Engineer: The target is the DUF6876 domain-containing protein from the Chryseobacterium group.
Target sequence: MKNLFVTTTLNHYLQAKNAFTIVNQIIKLQNNQQVFNEEFQVWKITKIDEITFSMERQDGNLNTILLHYFQSASIKIFELTVWLENTTLYFPNER
Starting binder sequence: MSEFTLIVEDRVLNVDEEEARKYMERRIKEYEEDGFKVKEAKVEMDADGNGAYVTFEAEEEDDQ

Computed backbone of the complex, before any changes:
Amino acid sequence: MKNLFVTTTLNHYLQAKNAFTIVNQIIKLQNNQQVFNEEFQVWKITKIDEITFSMERQDGNLNTILLHYFQSASIKIFELTVWLENTTLYFPNER
Amino acid sequence: MSEFTLIVEDRVLNVDEEEARKYMERRIKEYEEDGFKVKEAKVEMDADGNGAYVTFEAEEEDDQ
Repeated sequence: MKNLFVTTTLNHYLQAKNAFTIVNQIIKLQNNQQVFNEEFQVWKITKIDEITFSMERQDGNLNTILLHYFQSASIKIFELTVWLENTTLYFPNER
Repeated sequence: MSEFTLIVEDRVLNVDEEEARKYMERRIKEYEEDGFKVKEAKVEMDADGNGAYVTFEAEEEDDQ
């Protein structure tokens, strides 16, 4: 069992956008993708229609290594990029 | 299989302890709606009594 931290900045942004379920989706995918378990991950979330979102896991060279879809009518974002590094999830500009 | 424990520390301003605990209880429900099971939550008041840190420890609830 590992601890996953979300920075205060990202937590507040996700709460304000009704988008915290994105964290749940990332955690579910971590548990189910053993062949792609890396210590640094780029996650890009994009709204593709009225209720459908894509989640793309990229390597450090922007190559897509996983594409996942989920639905939400309440999320208020169009595009979000977050990094997962050493079990901390944060915005790229927080480095 | 690795399961992650979610750790969230939230900062709540301009609240007394009762208001901070109400905030904590509301956030627990919201985390559960987002698919988490909250295992622990606590309120720690700031030294000046005008704010609080609210900390959550939760696990992903996989219902398939």
Every structure and binding effect discussed here is computed, not measured in a laboratory.

Engineer: In the binder's first strand, does the double swap Thr5 to Ser plus Ile7 to Met weaken predicted binding?

Analyst: No, predicted binding looks about the same, so the starting design remains the incumbent. It has no reliable modelled pose, and neither does this mutant, so no contacts can be compared. Both swaps are mild: Ser keeps Thr's hydroxyl, and Met keeps Ile's hydrophobic character.

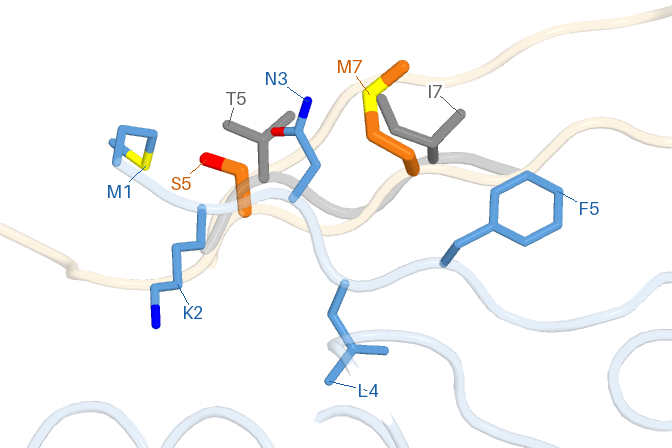
Close-up of the binder's Thr5 to Ser and Ile7 to Met, old side chains gray and new ones orange, with target residues Met1, Lys2, Asn3, Leu4 and Phe5 in blue. Here and below, any dashes link polar atoms that lie close in one sampled model; the text goes by what most predictions agree on, which may be fewer bonds.

Engineer: Is it correct to say that the mutant with Leu6 to Ala in strand 1 and Phe36 to Tyr in strand 2 outperforms the incumbent in predicted binding?

Analyst: Incorrect; it is predicted to bind worse, and the incumbent stays. There is still no dependable pose on either side, so contacts can't explain the drop. One inference is that Ala6 is simply too small to replace Leu's greasy bulk, but the two swaps aren't separated.

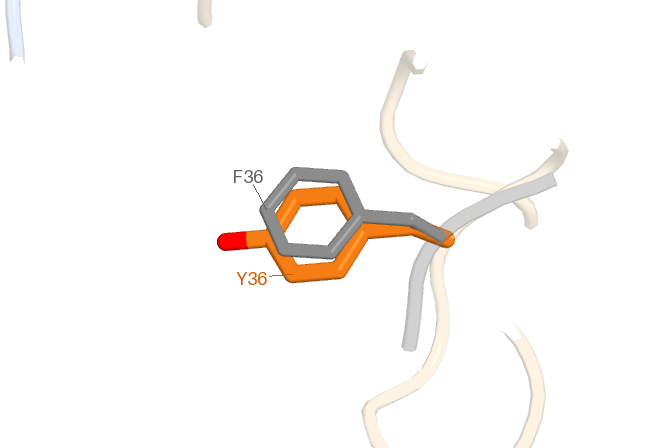
Close-up of the binder's Phe36 to Tyr, with the old binder laid onto the new pose and no target residue close enough to be drawn.

Engineer: What consequence do four swaps together, Glu3 to Arg, Phe4 to Trp, Leu6 to Phe and Phe36 to Ala, have for predicted binding?

Analyst: Predicted binding becomes weaker, and the incumbent is kept. The model again settles on no trustworthy pose, so blame can't be assigned by contact. The mutant reverses a charge at position 3, enlarges two hydrophobic side chains in strand 1 and strips the ring from position 36. Any of these could contribute.

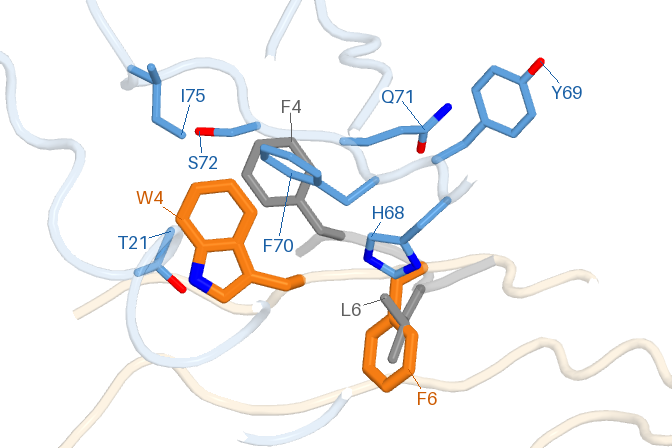
Close-up of the binder's Phe4 to Trp and Leu6 to Phe, with the old binder laid onto the new pose and target residues Thr21, His68, Tyr69, Phe70, Gln71, Ser72 and Ile75 drawn.

Engineer: Predict the consequence of Val8 to Pro with Asp10 to Ile, both in strand 1, for target engagement.

Analyst: Probably weaker engagement, so neither swap is carried forward. With no reliable pose before or after, the cause stays open. Pro is a poor fit for most strands, which may be part of it, but Asp10 also loses its charge in the same mutant.

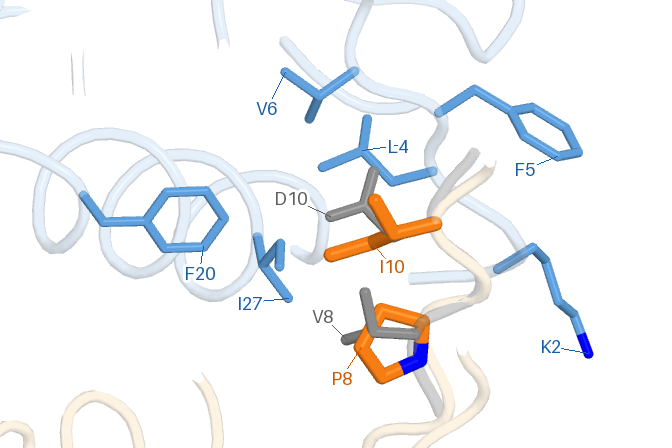
Close-up of the binder's Val8 to Pro and Asp10 to Ile, with the old binder laid onto the new pose and target residues Lys2, Leu4, Phe5, Val6, Phe20 and Ile27 drawn.

Engineer: Does the pair Glu3 to Ser and Val8 to Lys weaken predicted binding?

Analyst: Yes, it is predicted to, and the incumbent holds. Contacts remain unresolved. A plausible inference is that Lys8 puts a charge where a small hydrophobic side chain had been, though the loss of Glu3's charge comes with it.

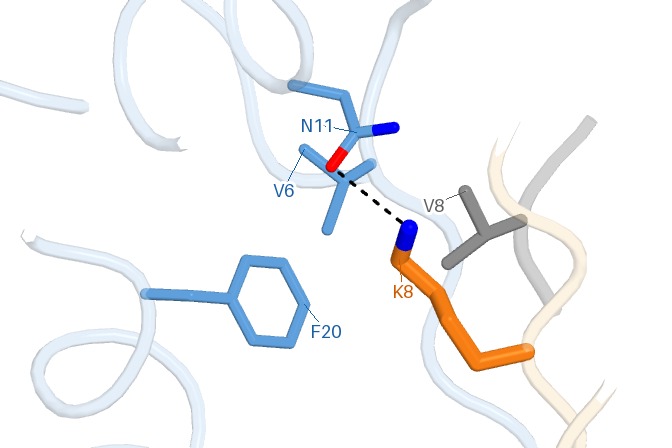
Close-up of the binder's Val8 to Lys, with target residues Val6, Asn11 and Phe20 drawn.

Engineer: Is it correct to say that the mutant with Val8 to Gln and Glu9 to Asp outperforms the incumbent in modelled binding?

Analyst: Incorrect; it is predicted to underperform, and the incumbent is unchanged. No pose is firm enough to show why. Glu9 to Asp keeps the charge and only shortens the side chain, so the change from hydrophobic Val8 to polar Gln looks the likelier problem. That is an inference, not an isolated result.

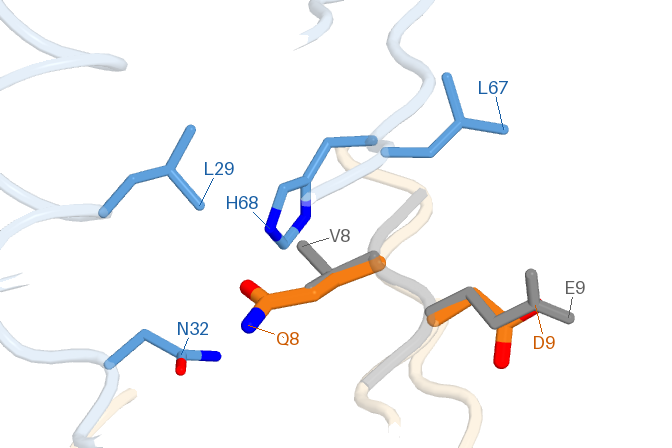
Close-up of the binder's Val8 to Gln and Glu9 to Asp, with the old binder laid onto the new pose and target residues Leu29, Asn32, Leu67 and His68 drawn.

Engineer: What consequence does the pair Phe4 to Tyr in strand 1 and Tyr31 to Phe in helix 1 have for predicted binding?

Analyst: Predicted binding becomes much stronger, and this mutant is the new incumbent. A confident pose appears for the first time. Tyr4 lies against the target's Lys2, Leu4 and Gln30, while Phe31 packs against the target's Phe20. Both positions keep an aromatic ring, so the contacts show where the rings sit but not why this arrangement scores so differently. The two swaps share the credit.

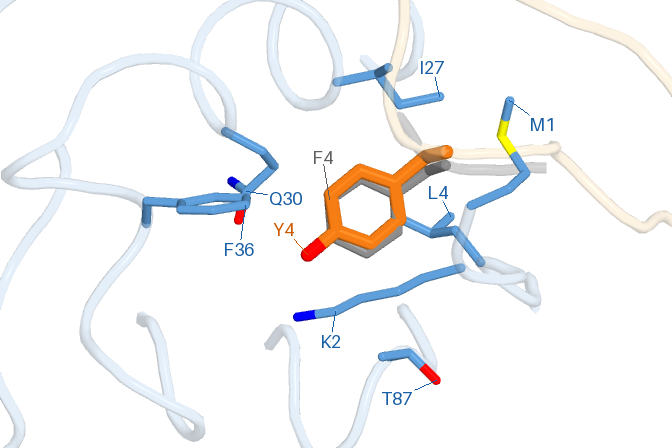
Close-up of the binder's Phe4 to Tyr, with target residues Met1, Lys2, Leu4, Ile27, Gln30, Phe36 and Thr87 drawn.

Engineer: Now to the binder's far end. Predict the consequence of Glu60 to Lys in strand 3 and Asp63 to Leu in the loop after it for target engagement.

Analyst: Probably far weaker engagement, so the incumbent stays. In the incumbent, Glu60 packs against the target's Ile27 and Lys28, and Asp63 forms a salt bridge with that same Lys28. In the mutant the confident pose is gone. The likely reason is charge: Lys60 would bring a positive group towards a positive target residue just as the acid at position 63 disappears.

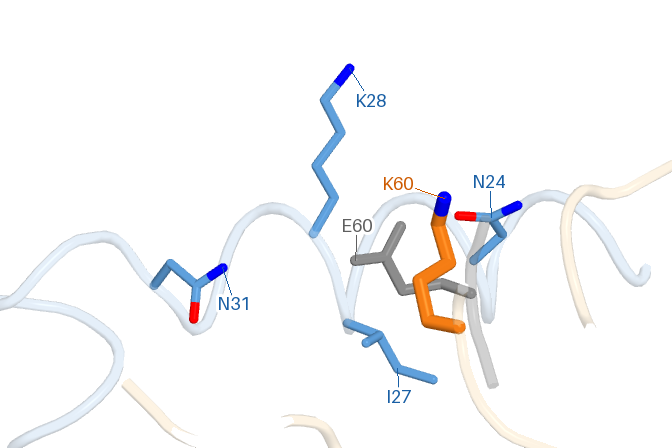
Close-up of the binder's Glu60 to Lys, with target residues Asn24, Ile27, Lys28 and Asn31 drawn.

Engineer: Does the set Leu6 to Ile, Val8 to Ile, Glu9 to Asp and, in helix 1, Glu30 to Tyr weaken predicted binding?

Analyst: Yes, by a wide margin, according to the model, and none of the four is kept. The binder shifts on the target. Leu6 had packed on the target's Phe20, but Ile6 meets Ile27 instead. Val8 had touched Asn11 and Phe20, but Ile8 only grazes Leu4. Tyr30 does gain contacts, including packing on Phe20, in place of Glu30's hydrogen bond to Gln15. Meanwhile the binder's Tyr4 loses its packing on Lys2 and Leu4. The new contacts evidently don't compensate, though no single swap can be blamed.

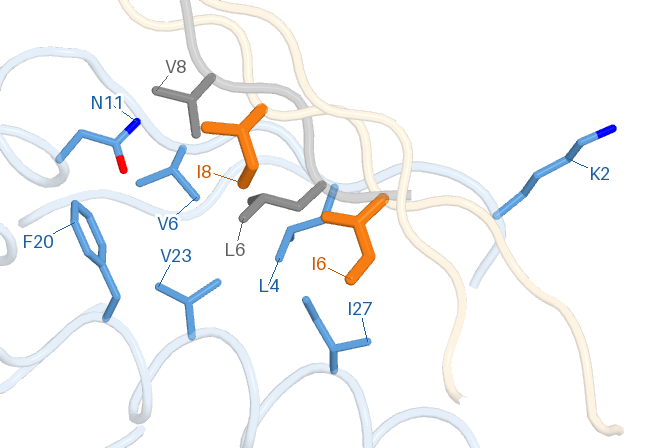
Close-up of the binder's Leu6 to Ile and Val8 to Ile, with target residues Lys2, Leu4, Val6, Asn11, Phe20, Val23 and Ile27 drawn.

Engineer: Is it correct to say that the mutant with Asp34 to Ser at helix 1 and Glu60 to Pro in strand 3 outperforms the incumbent in predicted binding?

Analyst: Correct; it is predicted to bind better and becomes the incumbent. Ser34 still packs on the target's Phe20 but gives up Asp34's contact with Thr21. Pro60 keeps the packing on Ile27 and Lys28. Since the contacts barely change, they don't account for the gain. Removing a charge beside Phe20 may help, but that is only an inference. Position 60 evidently doesn't need its acid.

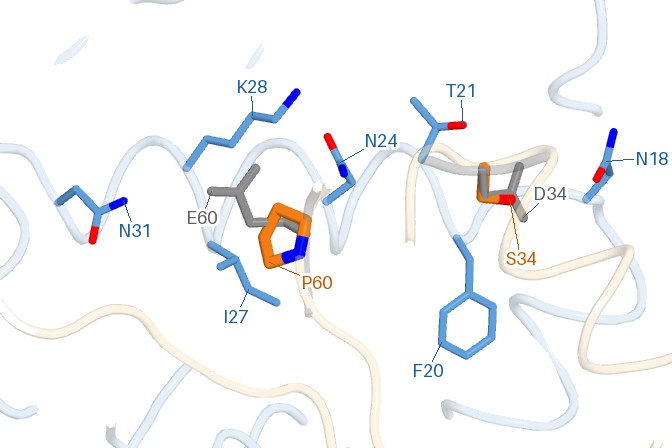
Close-up of the binder's Glu60 to Pro and Asp34 to Ser, with target residues Asn18, Phe20, Thr21, Asn24, Ile27, Lys28 and Asn31 drawn.

Engineer: What consequence do Tyr4 to Glu, Ile7 to Phe, Phe31 to Glu and Ser34 to Phe, combined, have for predicted binding?

Analyst: Predicted binding becomes far weaker, and the incumbent stays. Before the swaps, Tyr4 packs on the target's Lys2, Leu4, Ile27, Gln30 and Thr87; Ile7 packs on Asn3 and Phe5; and Phe31 and Ser34 both meet Phe20. Afterwards no confident pose survives. Replacing two aromatic side chains with charged Glu probably costs hydrophobic packing, although the bulkier Phe7 and Phe34 may hurt too.

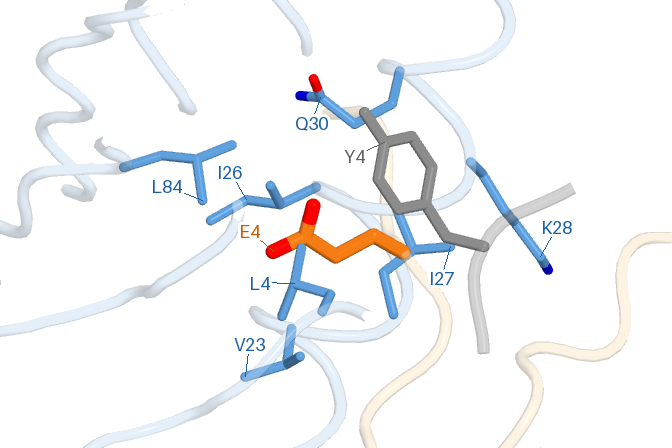
Close-up of the binder's Tyr4 to Glu, with the mutant laid onto the earlier design's pose and target residues Leu4, Val23, Ile26, Ile27, Lys28, Gln30 and Leu84 drawn.

Engineer: Predict the consequence of Glu3 to Asp, Tyr4 to Phe, Thr5 to Ser and Phe31 to Tyr for target engagement.

Analyst: Probably no real change in engagement, so the incumbent is retained. Phe4 still packs on the target's Lys2, Gln30 and Thr87, losing Leu4 and Ile27 while its backbone gains a hydrogen bond to Asn31. Tyr31 still packs on Phe20. Positions 3 and 5 keep their backbone pairing with the target's strand but no longer pack on Met1. The shared aromatic character of Tyr and Phe probably explains the tolerance. Here, then, the exact placement of the hydroxyl seems to matter little.

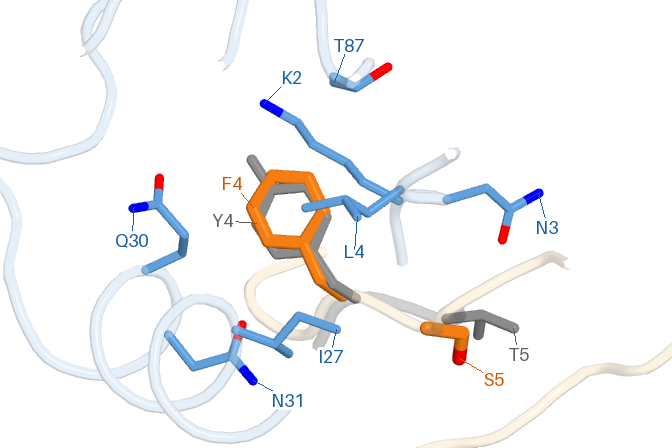
Close-up of the binder's Tyr4 to Phe and Thr5 to Ser, with target residues Lys2, Asn3, Leu4, Ile27, Gln30, Asn31 and Thr87 drawn.

Engineer: Does the set Val8 to Gln, Glu30 to Thr, Phe31 to Val and Phe36 to Ser weaken predicted binding?

Analyst: Yes, the predicted loss is large, and the incumbent stands. Val8, Phe31 and Phe36 all pack on the target's Phe20 beforehand, and Phe36 also reaches Val23, Asn24 and Ile27. Glu30 adds a hydrogen bond to Gln15. The mutant has no confident pose. Cutting so much hydrophobic surface around one target residue is a reasonable explanation, but the four swaps can't be ranked.

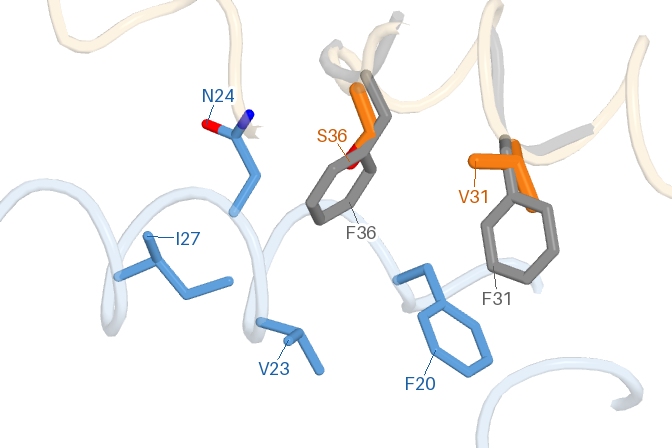
Close-up of the binder's Phe36 to Ser and Phe31 to Val, with the mutant laid onto the earlier design's pose and target residues Phe20, Val23, Asn24 and Ile27 drawn.

Engineer: Is it correct to say that the strand 1 mutant with Glu9 to Gln and Arg11 to His outperforms the incumbent in modelled binding?

Analyst: Incorrect; the two are predicted to be on par, and the incumbent stays. Neither Glu9 nor Arg11 has a steady contact with the target. Gln9 gains only a faint touch on Asn11, and His11 gains nothing lasting. With so little at stake in the interface, a neutral result is unsurprising.

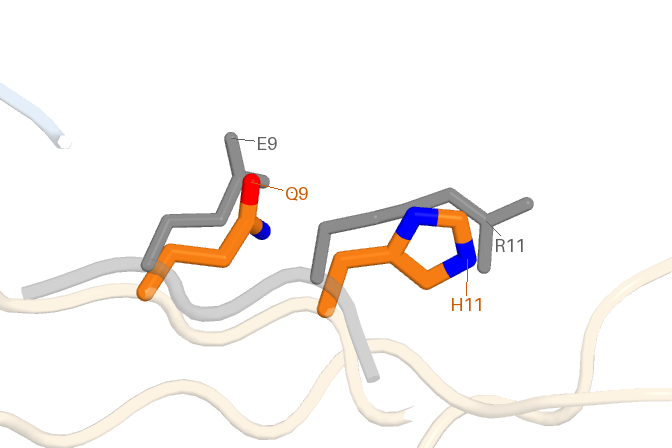
Close-up of the binder's Glu9 to Gln and Arg11 to His, with no target residue close enough to be drawn.

Engineer: What consequence do Ser2 to Ile, Thr5 to Val, Glu9 to Gln and Glu61 to Ala have for predicted binding?

Analyst: Predicted binding becomes stronger, and this mutant is the new incumbent. The contacts hardly show why. Val5 packs on the target's Met1 and pairs through its backbone with Lys2 and Leu4, just as Thr5 does. Ile2 and Ala61 make only light contacts, as their predecessors do, and Gln9 lightly touches Asn11. More hydrophobic side chains at positions 2 and 5 may suit the nearby Met1 and strand, but the gain belongs to the set.

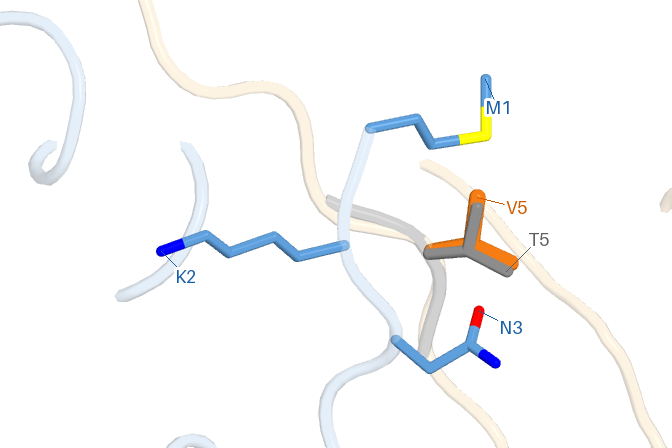
Close-up of the binder's Thr5 to Val, with target residues Met1, Lys2 and Asn3 drawn.

Engineer: Predict the consequence of Val5 to Ala and Phe36 to Val for target engagement.

Analyst: Probably far weaker engagement, so neither swap is carried forward. The incumbent's Val5 packs on the target's Met1, and its Phe36 covers Phe20, Val23, Asn24 and Ile27. The mutant has no confident pose. Both swaps shrink a hydrophobic side chain, and the likely cause is lost packing, with the share of each unknown.

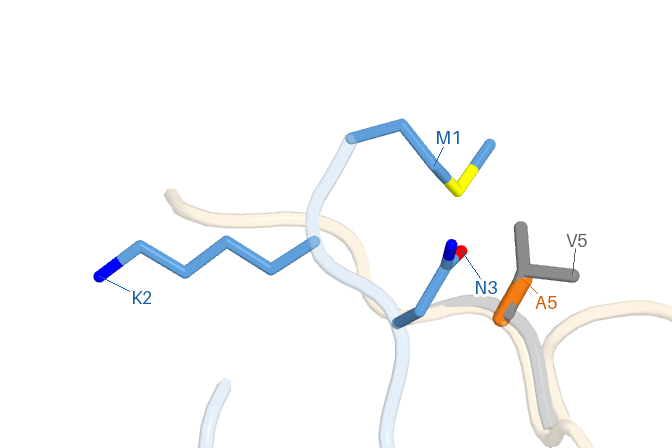
Close-up of the binder's Val5 to Ala, with target residues Met1, Lys2 and Asn3 drawn.

Engineer: Does the set Met1 to Leu, Glu3 to Ile, Phe36 to Met and Lys39 to Leu weaken predicted binding?

Analyst: Yes, heavily, on the model's account, and the incumbent remains. Leu1 still packs on the target's Asn31, and Ile3 keeps its backbone hydrogen bond to Lys2. Lys39 gives up only a light touch on Met1. The clearest change is at position 36: Met holds on to Asn24 but loses Phe20, Val23 and Ile27. That suggests a flexible hydrophobic chain can't stand in for the ring, though three other swaps come with it.

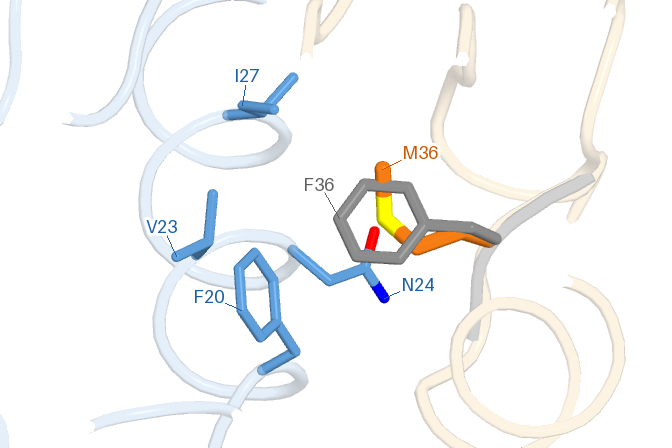
Close-up of the binder's Phe36 to Met, with target residues Phe20, Val23, Asn24 and Ile27 drawn.

Engineer: Is it correct to say that the mutant with Tyr4 to Phe, Val5 to Thr, Ile7 to Thr and Ala61 to Glu outperforms the incumbent in predicted binding?

Analyst: Incorrect; it is predicted to be weaker, and the incumbent is kept. Phe4 trades Leu4 and Ile27 for Thr87 and a backbone hydrogen bond to Asn31. Thr5 keeps Val5's contacts and adds a hydrogen bond to Asn3. Thr7 retains its backbone pairing with Leu4 and its packing on Phe5 but loses Asn3, and the unchanged Phe36 no longer packs on Phe20. More polar side chains along strand 1 may be the cost, but the set doesn't isolate one.

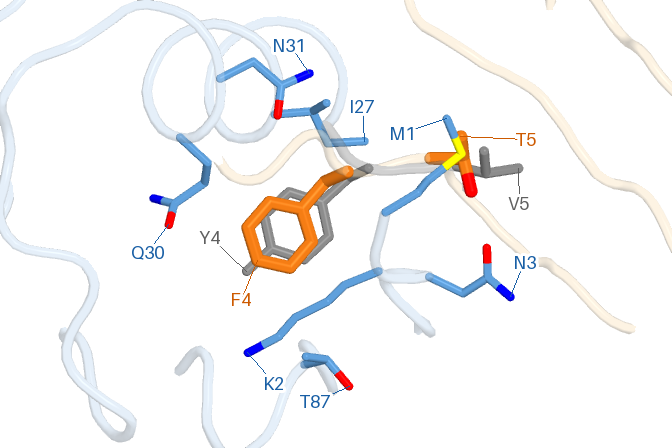
Close-up of the binder's Tyr4 to Phe and Val5 to Thr, with target residues Met1, Lys2, Asn3, Ile27, Gln30, Asn31 and Thr87 drawn.

Engineer: Which design is the overall best, and what does it carry?

Analyst: It is the mutant that brought in Ile2, Val5, Gln9 and Ala61, on top of Tyr4, Phe31, Ser34 and Pro60 from earlier rounds. It is predicted to bind far better than the start, with a confident modelled interface.
Final binder sequence: MIEYVLIVQDRVLNVDEEEARKYMERRIKEFEESGFKVKEAKVEMDADGNGAYVTFEAEPADDQ

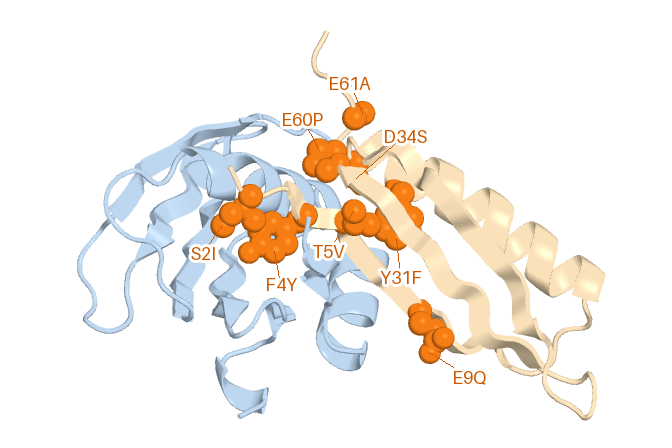
The whole final complex, with the target in pale blue, the binder in pale orange and the side chains that differ from the start as orange spheres.

Engineer: What does this target want from a binder?

Analyst: The predictions favor two linked features. The first is a binder strand that pairs through its backbone with the target's Lys2 and Leu4, using positions 3, 5 and 7. The second is a hydrophobic cluster around the target's Phe20, built from Leu6, Val8, Phe31 and Phe36, with small Ser34 at its edge.

Position 36 favors Phe: Tyr, Ala, Ser, Val and Met all appear only in losing mutants. Position 8 favors Val, since Pro, Lys, Gln and Ile all fall in losing sets. Leu6 has a similar record against Ala, Phe and Ile. Positions 4 and 31 favor an aromatic ring, with Tyr and Phe close to interchangeable in the confident pose; Glu at both accompanies a collapse. Position 5 accepts Thr, Ser or Val, while Ala appears in a large loss. Ile7 looks worth keeping, though its evidence is mixed.

Near the target's Lys28, Glu or Pro at position 60 is compatible with a good pose, whereas Lys there, combined with the loss of Asp63, is not. Polar partners also contribute: in the final model Asp10 and Arg27 hydrogen-bond to Asn11, and Tyr23 to Gln15. Positions 9 and 11 look tolerant.

So the things to avoid are charge or lost bulk around Phe20, and added positive charge beside Lys28. Most of these swaps came in groups, so each preference is a lead for single-swap tests rather than a settled rule.